# Substitutions in a nanobody directed at a bacterial helical protein

A histidine, set in a helix among leucines, a methionine and glutamates, is the landmark of this binding site. It belongs to a bacterial tetrapyrrole biosynthesis glutamyl-tRNA reductase dimerisation domain-containing protein, here the target of a 125-residue nanobody. All structures and outcomes below are model predictions, and none comes from an experiment.

Target sequence: MSKLFFDQLLVLDEVEGEIKKIAKTREEKEELWGLVDEMVHHRVLGCVLDKLPRENHEEFLERFHAAPQDESLLDYLKEKIGDNIDELIRQEIGDLAFELLEDIRAEKK

Starting nanobody: EVQLVESGGGVVQPGRSLRLSCAASGFFFRFSTMHWVRQAPGKGLEWIGNIDYRGRTEYNPSLKSLVTISRDDSTNTLYLQMNSLRAEDTAIYYCARGRGYYDYRGYFSYSLDYWGKGTLVTVSS

Structure prediction before any mutation:
Amino acid sequence: MSKLFFDQLLVLDEVEGEIKKIAKTREEKEELWGLVDEMVHHRVLGCVLDKLPRENHEEFLERFHAAPQDESLLDYLKEKIGDNIDELIRQEIGDLAFELLEDIRAEKK
Amino acid sequence: EVQLVESGGGVVQPGRSLRLSCAASGFFFRFSTMHWVRQAPGKGLEWIGNIDYRGRTEYNPSLKSLVTISRDDSTNTLYLQMNSLRAEDTAIYYCARGRGYYDYRGYFSYSLDYWGKGTLVTVSS
């Protein structure tokens, strides 16, 4: 997983366990983690952009693309959205993890 | 090796329906976002829509009422159902795998990294 400004909010341990069961090669594990990484980016950025005033989107996206690991991005989001953005991000990641676990376990493969 | 193979194209009469298939292999189709794109003769590429790993779809607004995208994860197959076909729907239809990102304007967009060879649909009266 790439280092991101919200890494301290990630809880993906159970998903990692299920990936190890279904991906048998290093290449398969890397592919699945790449897909999870994309899903995390989509869910978190979708949540953030939904809450962030439109006028702030361009500045946020420029800073994110230039330095996605920059922890000051979270401070910026708290200033523009509110201090509860941490909890909203945690909820999105938790929802994603739950969905992935259900889907992987339903495949039994 | 990623492979995407479209099928189900052919000649159809206007007003009829047609379902295209895309057989996928060499990647985790189950967790991938898949797209349909078409190209009419002498024209540019026109995005039709996509379907994500949860089955959620997005459509080109101009085509939304005419098409339905679905997936069968047990057979790694992507589908495009097209209804009320018109002569302007004549095109080569491609399936593709995409990666999502947010563009500079804040819109979610896709980079399509693998494409099939396409299947030709001809709508002829």

Numbering is sequential along each chain and follows no antibody scheme. In the starting model, CDR1 residues Phe28 and Phe31 flank target Leu32, while Tyr53 and Arg54 of CDR2 meet target Glu99. In CDR3, Tyr102 and Phe108 rest against the target's landmark histidine, His42. Each mutant is made from, and compared with, the parent sequence, meaning the best design up to that point.

## R30K

R30K leaves predicted affinity essentially unchanged, and the parent sequence is kept. Binder Arg30 lies against target Asp103 and forms a salt bridge with it. Lysine contacts target Asp103 and Glu107 without that bridge, which suggests that this particular ion pair is dispensable.

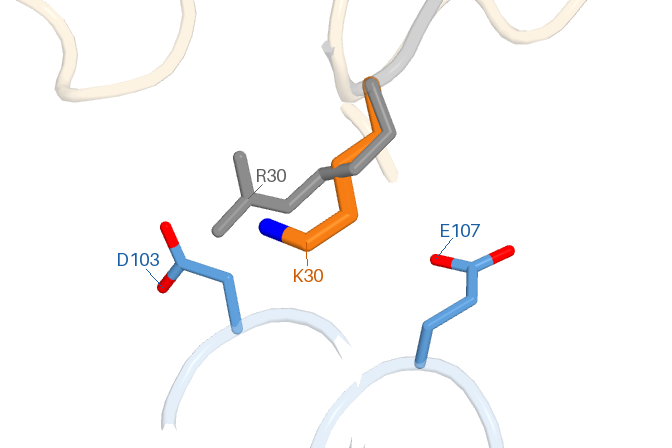
R30K, with the old side chain in gray, the new one in orange, and target Asp103 and Glu107 in blue. Dashes in these pictures mark polar contacts in a single prediction; the discussion ignores those that don't recur across predictions.

## Y53S

Y53S is predicted to be tolerated but offers no gain, so tyrosine stays. In CDR2, Tyr53 covers target Met39 and Leu100 and hydrogen-bonds to Glu99, whereas serine only grazes Met39. Binder Arg30 also loses its salt bridge. New CDR1 contacts with target Ala106 and Glu107 may offset these losses.

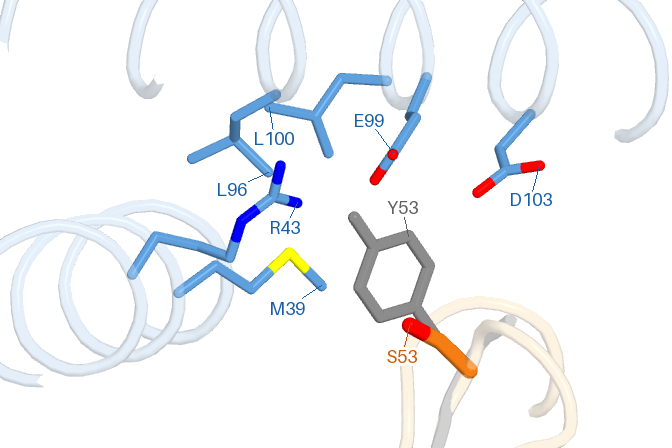
Y53S beside target Met39, Glu99 and Leu100.

## F31G

Predicted affinity decreases sharply with F31G, and the mutant is discarded. Binder Phe31 sits against target Leu32 and Ile104, and with glycine the nanobody cannot be placed reliably on the target. Removing the side chain probably leaves this hydrophobic patch uncovered and may also loosen CDR1.

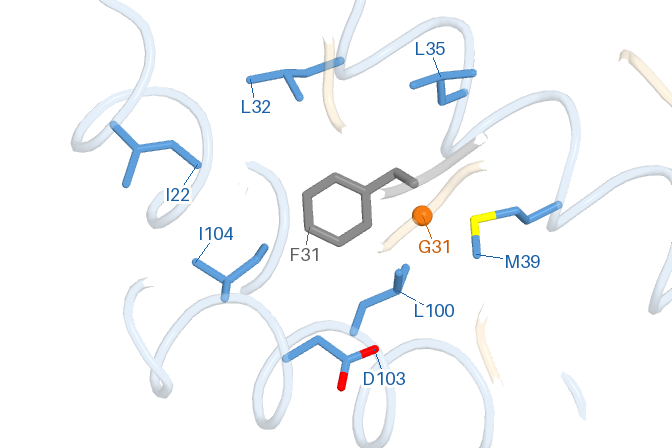
F31G among target Leu32, Leu35, Met39, Leu100 and Ile104.

## R56Y

The R56Y mutant comes out level with the parent sequence in the prediction and is not retained. Neither side chain at this CDR2 position keeps a consistent contact with the target. Elsewhere, binder Arg97 gains a salt bridge to target Glu31, binder Tyr102 a hydrogen bond to the backbone of target His42, and the backbone of binder Asp103 one to target His65, all without net benefit.

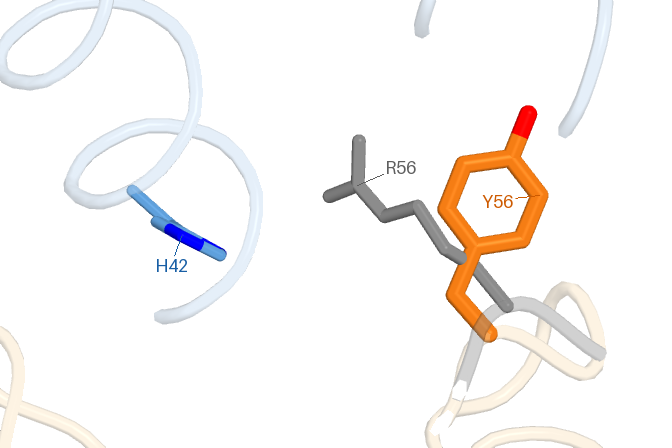
R56Y shown with target His42.

## R105D

Predicted affinity increases with R105D, and this mutant becomes the parent sequence. Arginine and aspartate at this CDR3 position both merely brush target Leu61. Binder Tyr102 and Asp103 gain hydrogen bonds to target His42 and His65, respectively, while binder Tyr53 loses its bond to target Glu99. Aspartate might favor a useful loop conformation, but the same new bonds accompany the neutral R56Y, so the contacts alone do not explain the gain.

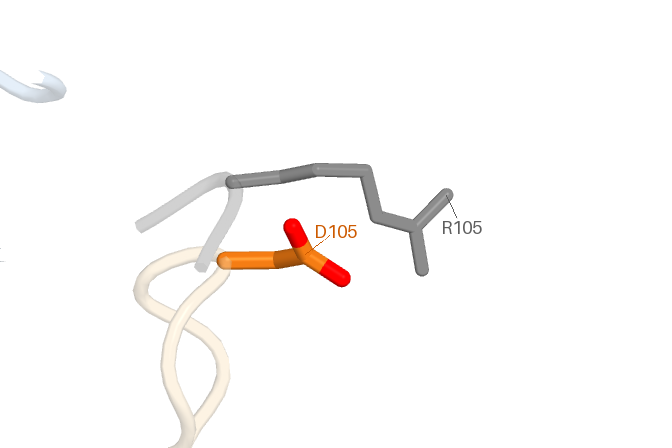
R105D, with no target residue near enough to be drawn.

## S32L

S32L is predicted to be severely damaging, and serine is kept. In CDR1, Ser32 only skims target Leu35, whereas leucine packs against it. Binder Tyr53 and Arg54 gain polar contacts, but hydrogen bonds are lost between the binder's Phe28 backbone and target Glu31, and between binder Tyr102 and the target's His42 backbone. The larger side chain may make its hydrophobic contact at the cost of shifting the surrounding loops.

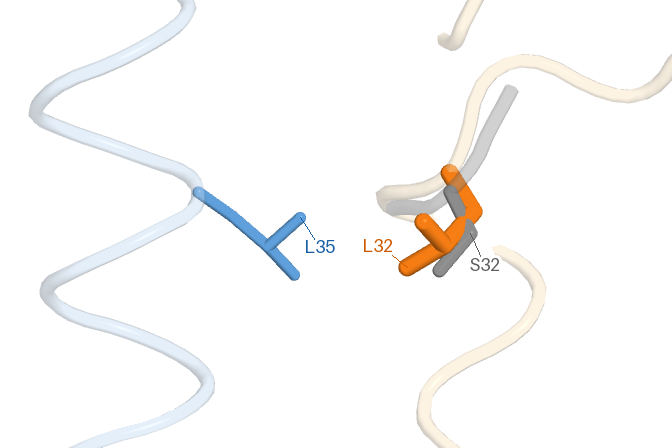
S32L next to target Leu35.

## F27Y

With F27Y, predicted binding is weaker, so the parent sequence stands. Either ring at this CDR1 position makes only marginal contact with target Glu31. Binder Arg30 and Tyr53 gain interactions, while the backbone of binder Asp103 loses its hydrogen bond to target His65. The local contacts give no clear reason why an added hydroxyl should be unfavorable.

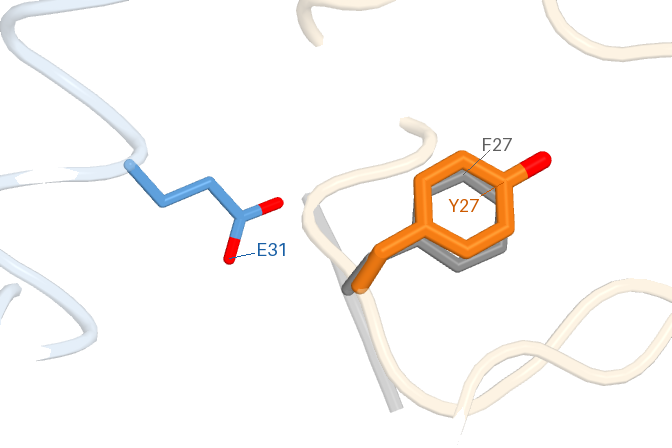
F27Y next to target Glu31.

## F28W/S109T

The double mutant F28W/S109T comes out ahead in the prediction, and both substitutions join R105D in the parent sequence. In CDR1, Trp28 keeps the packing of phenylalanine against target Glu28, Glu31 and Leu32, along with the backbone hydrogen bond to Glu31. Its larger ring also reaches target Ile22 and Ala23 and donates a hydrogen bond to the backbone of target Glu28.

Neither serine nor threonine at CDR3 position 109 engages the target steadily. Tryptophan makes the visible difference at the interface, but the gain can be assigned only to the pair.

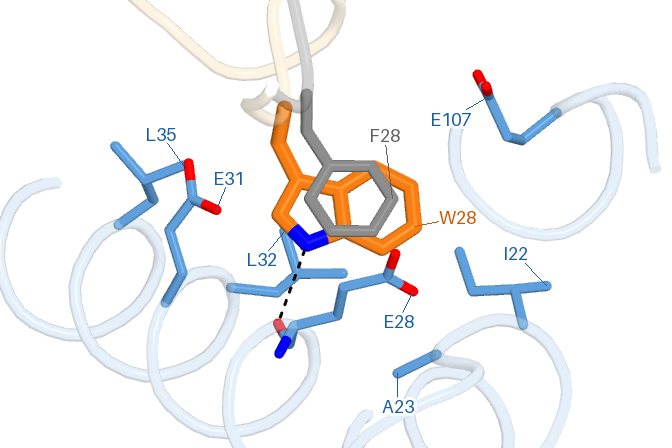
F28W among target Ile22, Ala23, Glu28, Glu31 and Leu32.

## F31L/G100L

Predicted affinity is far lower for F31L/G100L, which is dropped. In the parent sequence, Phe31 contacts target Leu32, Met39, Asp103 and Ile104, and the backbone of CDR3 Gly100 hydrogen-bonds to target Glu38. The mutant yields no dependable model of the complex. Leucine may crowd the space or disturb the backbone shape that glycine allows, but this cannot be separated from the loss of the Phe31 ring.

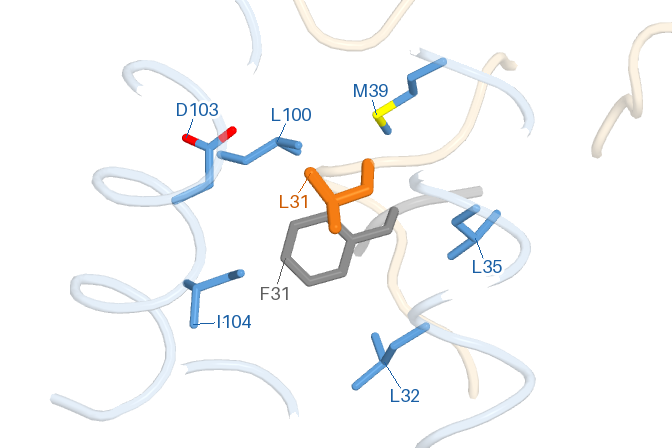
F31L with target Leu32, Met39, Asp103 and Ile104.

## Y53V/R54K

Y53V/R54K falls behind the parent sequence in the prediction and is set aside. The CDR2 contacts look much the same: valine still meets target Met39, and lysine preserves the salt bridges that arginine makes with target Glu99 and Asp103. Binder Arg99 even adds contact with target Leu35. These contacts reveal neither the cause of the decline nor which substitution is responsible.

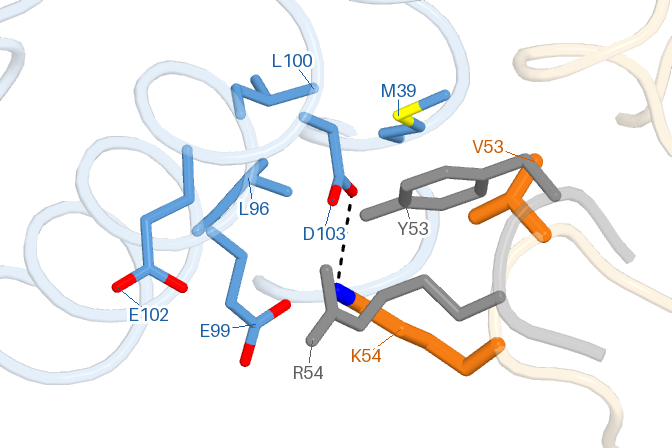
Y53V/R54K facing target Met39, Glu99 and Asp103.

## W28F/F31L

W28F/F31L is predicted to be tolerated, with no advantage, and the parent sequence is unchanged. Binder Phe28 gives up target Ile22, Ala23 and the hydrogen bond to the Glu28 backbone, but picks up Glu107. Binder Leu31 keeps target Met39 and Asp103 and exchanges Leu32 and Ile104 for Leu35. The salt bridge from binder Arg99 to target Glu38 also disappears.

The smaller hydrophobic pair seems able to repack against the helices. In this combination, neither tryptophan at 28 nor an aromatic ring at 31 is required.

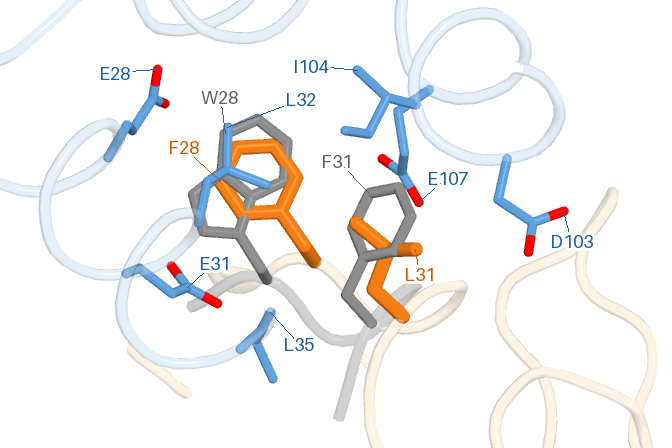
W28F/F31L with target Glu28, Glu31, Leu32, Leu35 and Glu107.

## S32I/R54E

Predicted binding is much weaker for S32I/R54E, and neither substitution is kept. In the parent sequence, Ser32 lightly touches target Leu35 and Arg54 pairs with target Glu99 and Asp103, but the mutant has no well-defined bound arrangement. Glutamate would probably be repelled by that acidic patch, and isoleucine adds bulk where leucine is already unfavorable. Either or both could account for the loss.

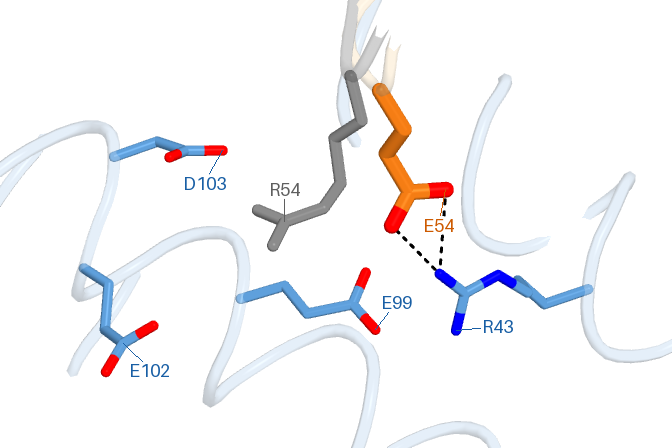
R54E near target Arg43, Glu99, Glu102 and Asp103.

## F31L/Y104H

F31L/Y104H comes out far behind in the prediction and is rejected. Binder Leu31 retains only target Asp103, losing Leu32, Met39 and Ile104. In CDR3, histidine at 104 rests on target His65 as tyrosine does. Binder Trp28 loses contact with target Ala23 and its bond to the Glu28 backbone, and binder Arg99 loses its salt bridge to target Glu38.

Both unfavorable Leu31 mutants contain Trp28, so leucine may fit better beside Phe28. Each also carries a CDR3 substitution, however, which could equally be the cause.

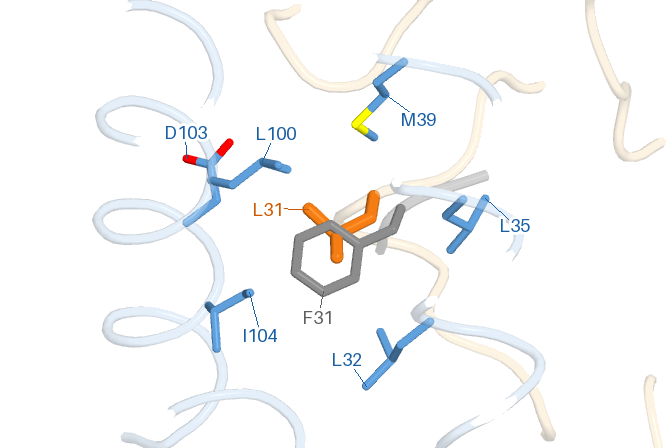
F31L alongside target Leu32, Leu35, Met39, Asp103 and Ile104.

## F27H

F27H greatly decreases predicted affinity, and phenylalanine remains. Whereas binder Phe27 scarcely reaches target Glu31, histidine packs against target Glu28 and hydrogen-bonds to it. The neighboring binder Trp28 gains contact with target Leu35 but loses its backbone bond to Glu31. Together with F27Y, this suggests that a nonpolar ring at 27 helps to shape CDR1, a role that a new polar contact does not replace.

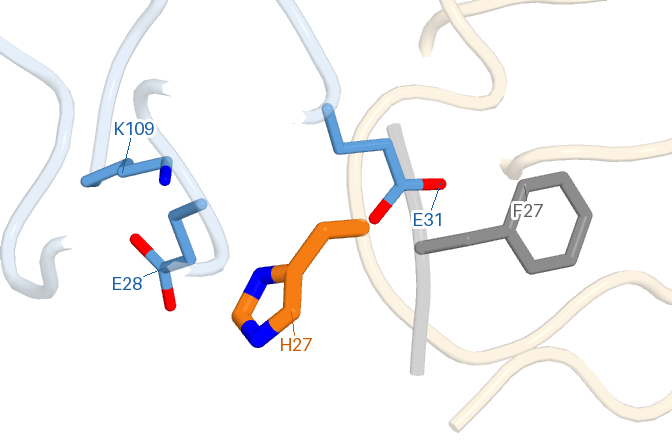
F27H with target Glu28, Glu31 and Lys109.

## D52R

D52R is predicted to be advantageous and is carried into the parent sequence. In CDR2, Asp52 has no persistent target contact, whereas the longer arginine lies against target His42. Binder Phe31 adds contact with target Leu100, binder Tyr53 bonds to the backbone of target Glu99, and binder Arg30 moves its salt bridge from target Asp103 to Glu107. The benefit plausibly combines greater reach with a charge better suited to an acidic target.

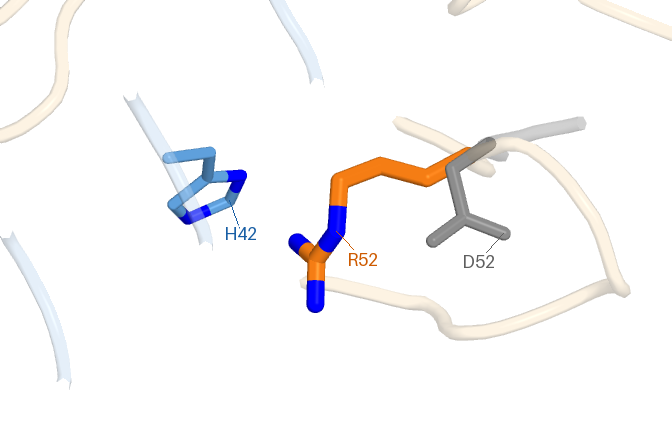
D52R beside target His42.

## Y53F

Predicted affinity is about the same after Y53F, so the parent sequence is retained. Phenylalanine preserves the packing of binder Tyr53 against target Met39, Glu99, Leu100 and Asp103, but lacks its hydrogen bonds. Binder Arg30 regains a salt bridge to target Asp103 and binder Arg54 bonds to the backbone of target Glu99, while binder Arg97 loses its bridge to target Glu31. The hydroxyl appears to add little, perhaps because its bonds only replace those it would make with water.

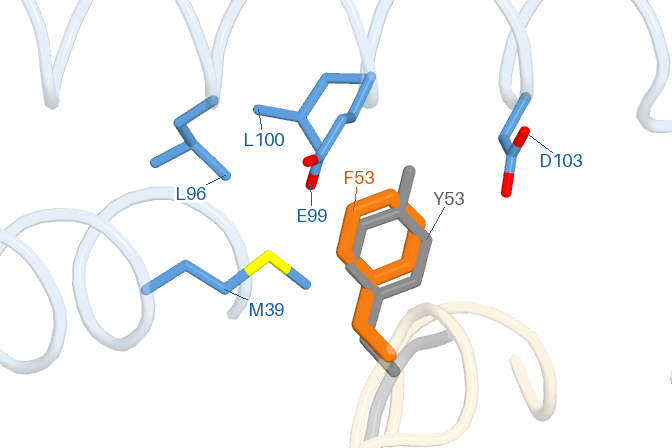
Y53F among target Met39, Glu99, Leu100 and Asp103.

## F28W/D52R/R105D/S109T

The best design overall carries F28W/D52R/R105D/S109T. Its predicted binding is much stronger than that of the starting nanobody, and its interface is modelled with confidence.

Final nanobody: EVQLVESGGGVVQPGRSLRLSCAASGFWFRFSTMHWVRQAPGKGLEWIGNIRYRGRTEYNPSLKSLVTISRDDSTNTLYLQMNSLRAEDTAIYYCARGRGYYDYDGYFTYSLDYWGKGTLVTVSS

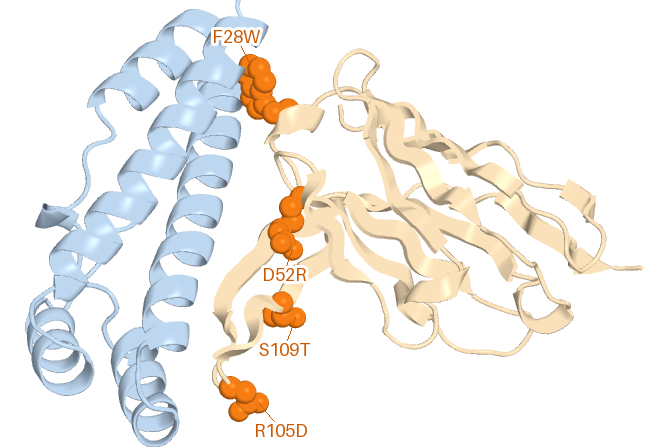
The final complex, with the target in pale blue, the binder in pale orange and the side chains that differ from the start as orange spheres.

## What the predictions favor against this target

The predictions favor large hydrophobic side chains at binder positions 28 and 31, covering the target surface around Leu32, Met39 and Ile104. Tryptophan with phenylalanine serves, as does phenylalanine with leucine. Basic binder residues line the acidic surroundings: Arg30, Arg54, Arg97 and Arg99 all form salt bridges, although lysine is tolerated at 30. Binder position 53 is fairly permissive, accepting serine or phenylalanine in the backgrounds tested.

Target His42 is met by binder Arg52, which is preferred to aspartate, and by the rings of binder Tyr102 and Phe108, whose importance is inferred from contacts alone. At the margins of the binder's interface, the predictions prefer phenylalanine at 27, a small residue at 32 and aspartate over arginine at 105.

The binder substitutions to avoid are glycine at 31, leucine at 32 and polar rings at 27. Isoleucine at 32, glutamate at 54, leucine at 100, histidine at 104 and Y53V/R54K also warrant caution, although they are predicted to be damaging only as tested in double mutants.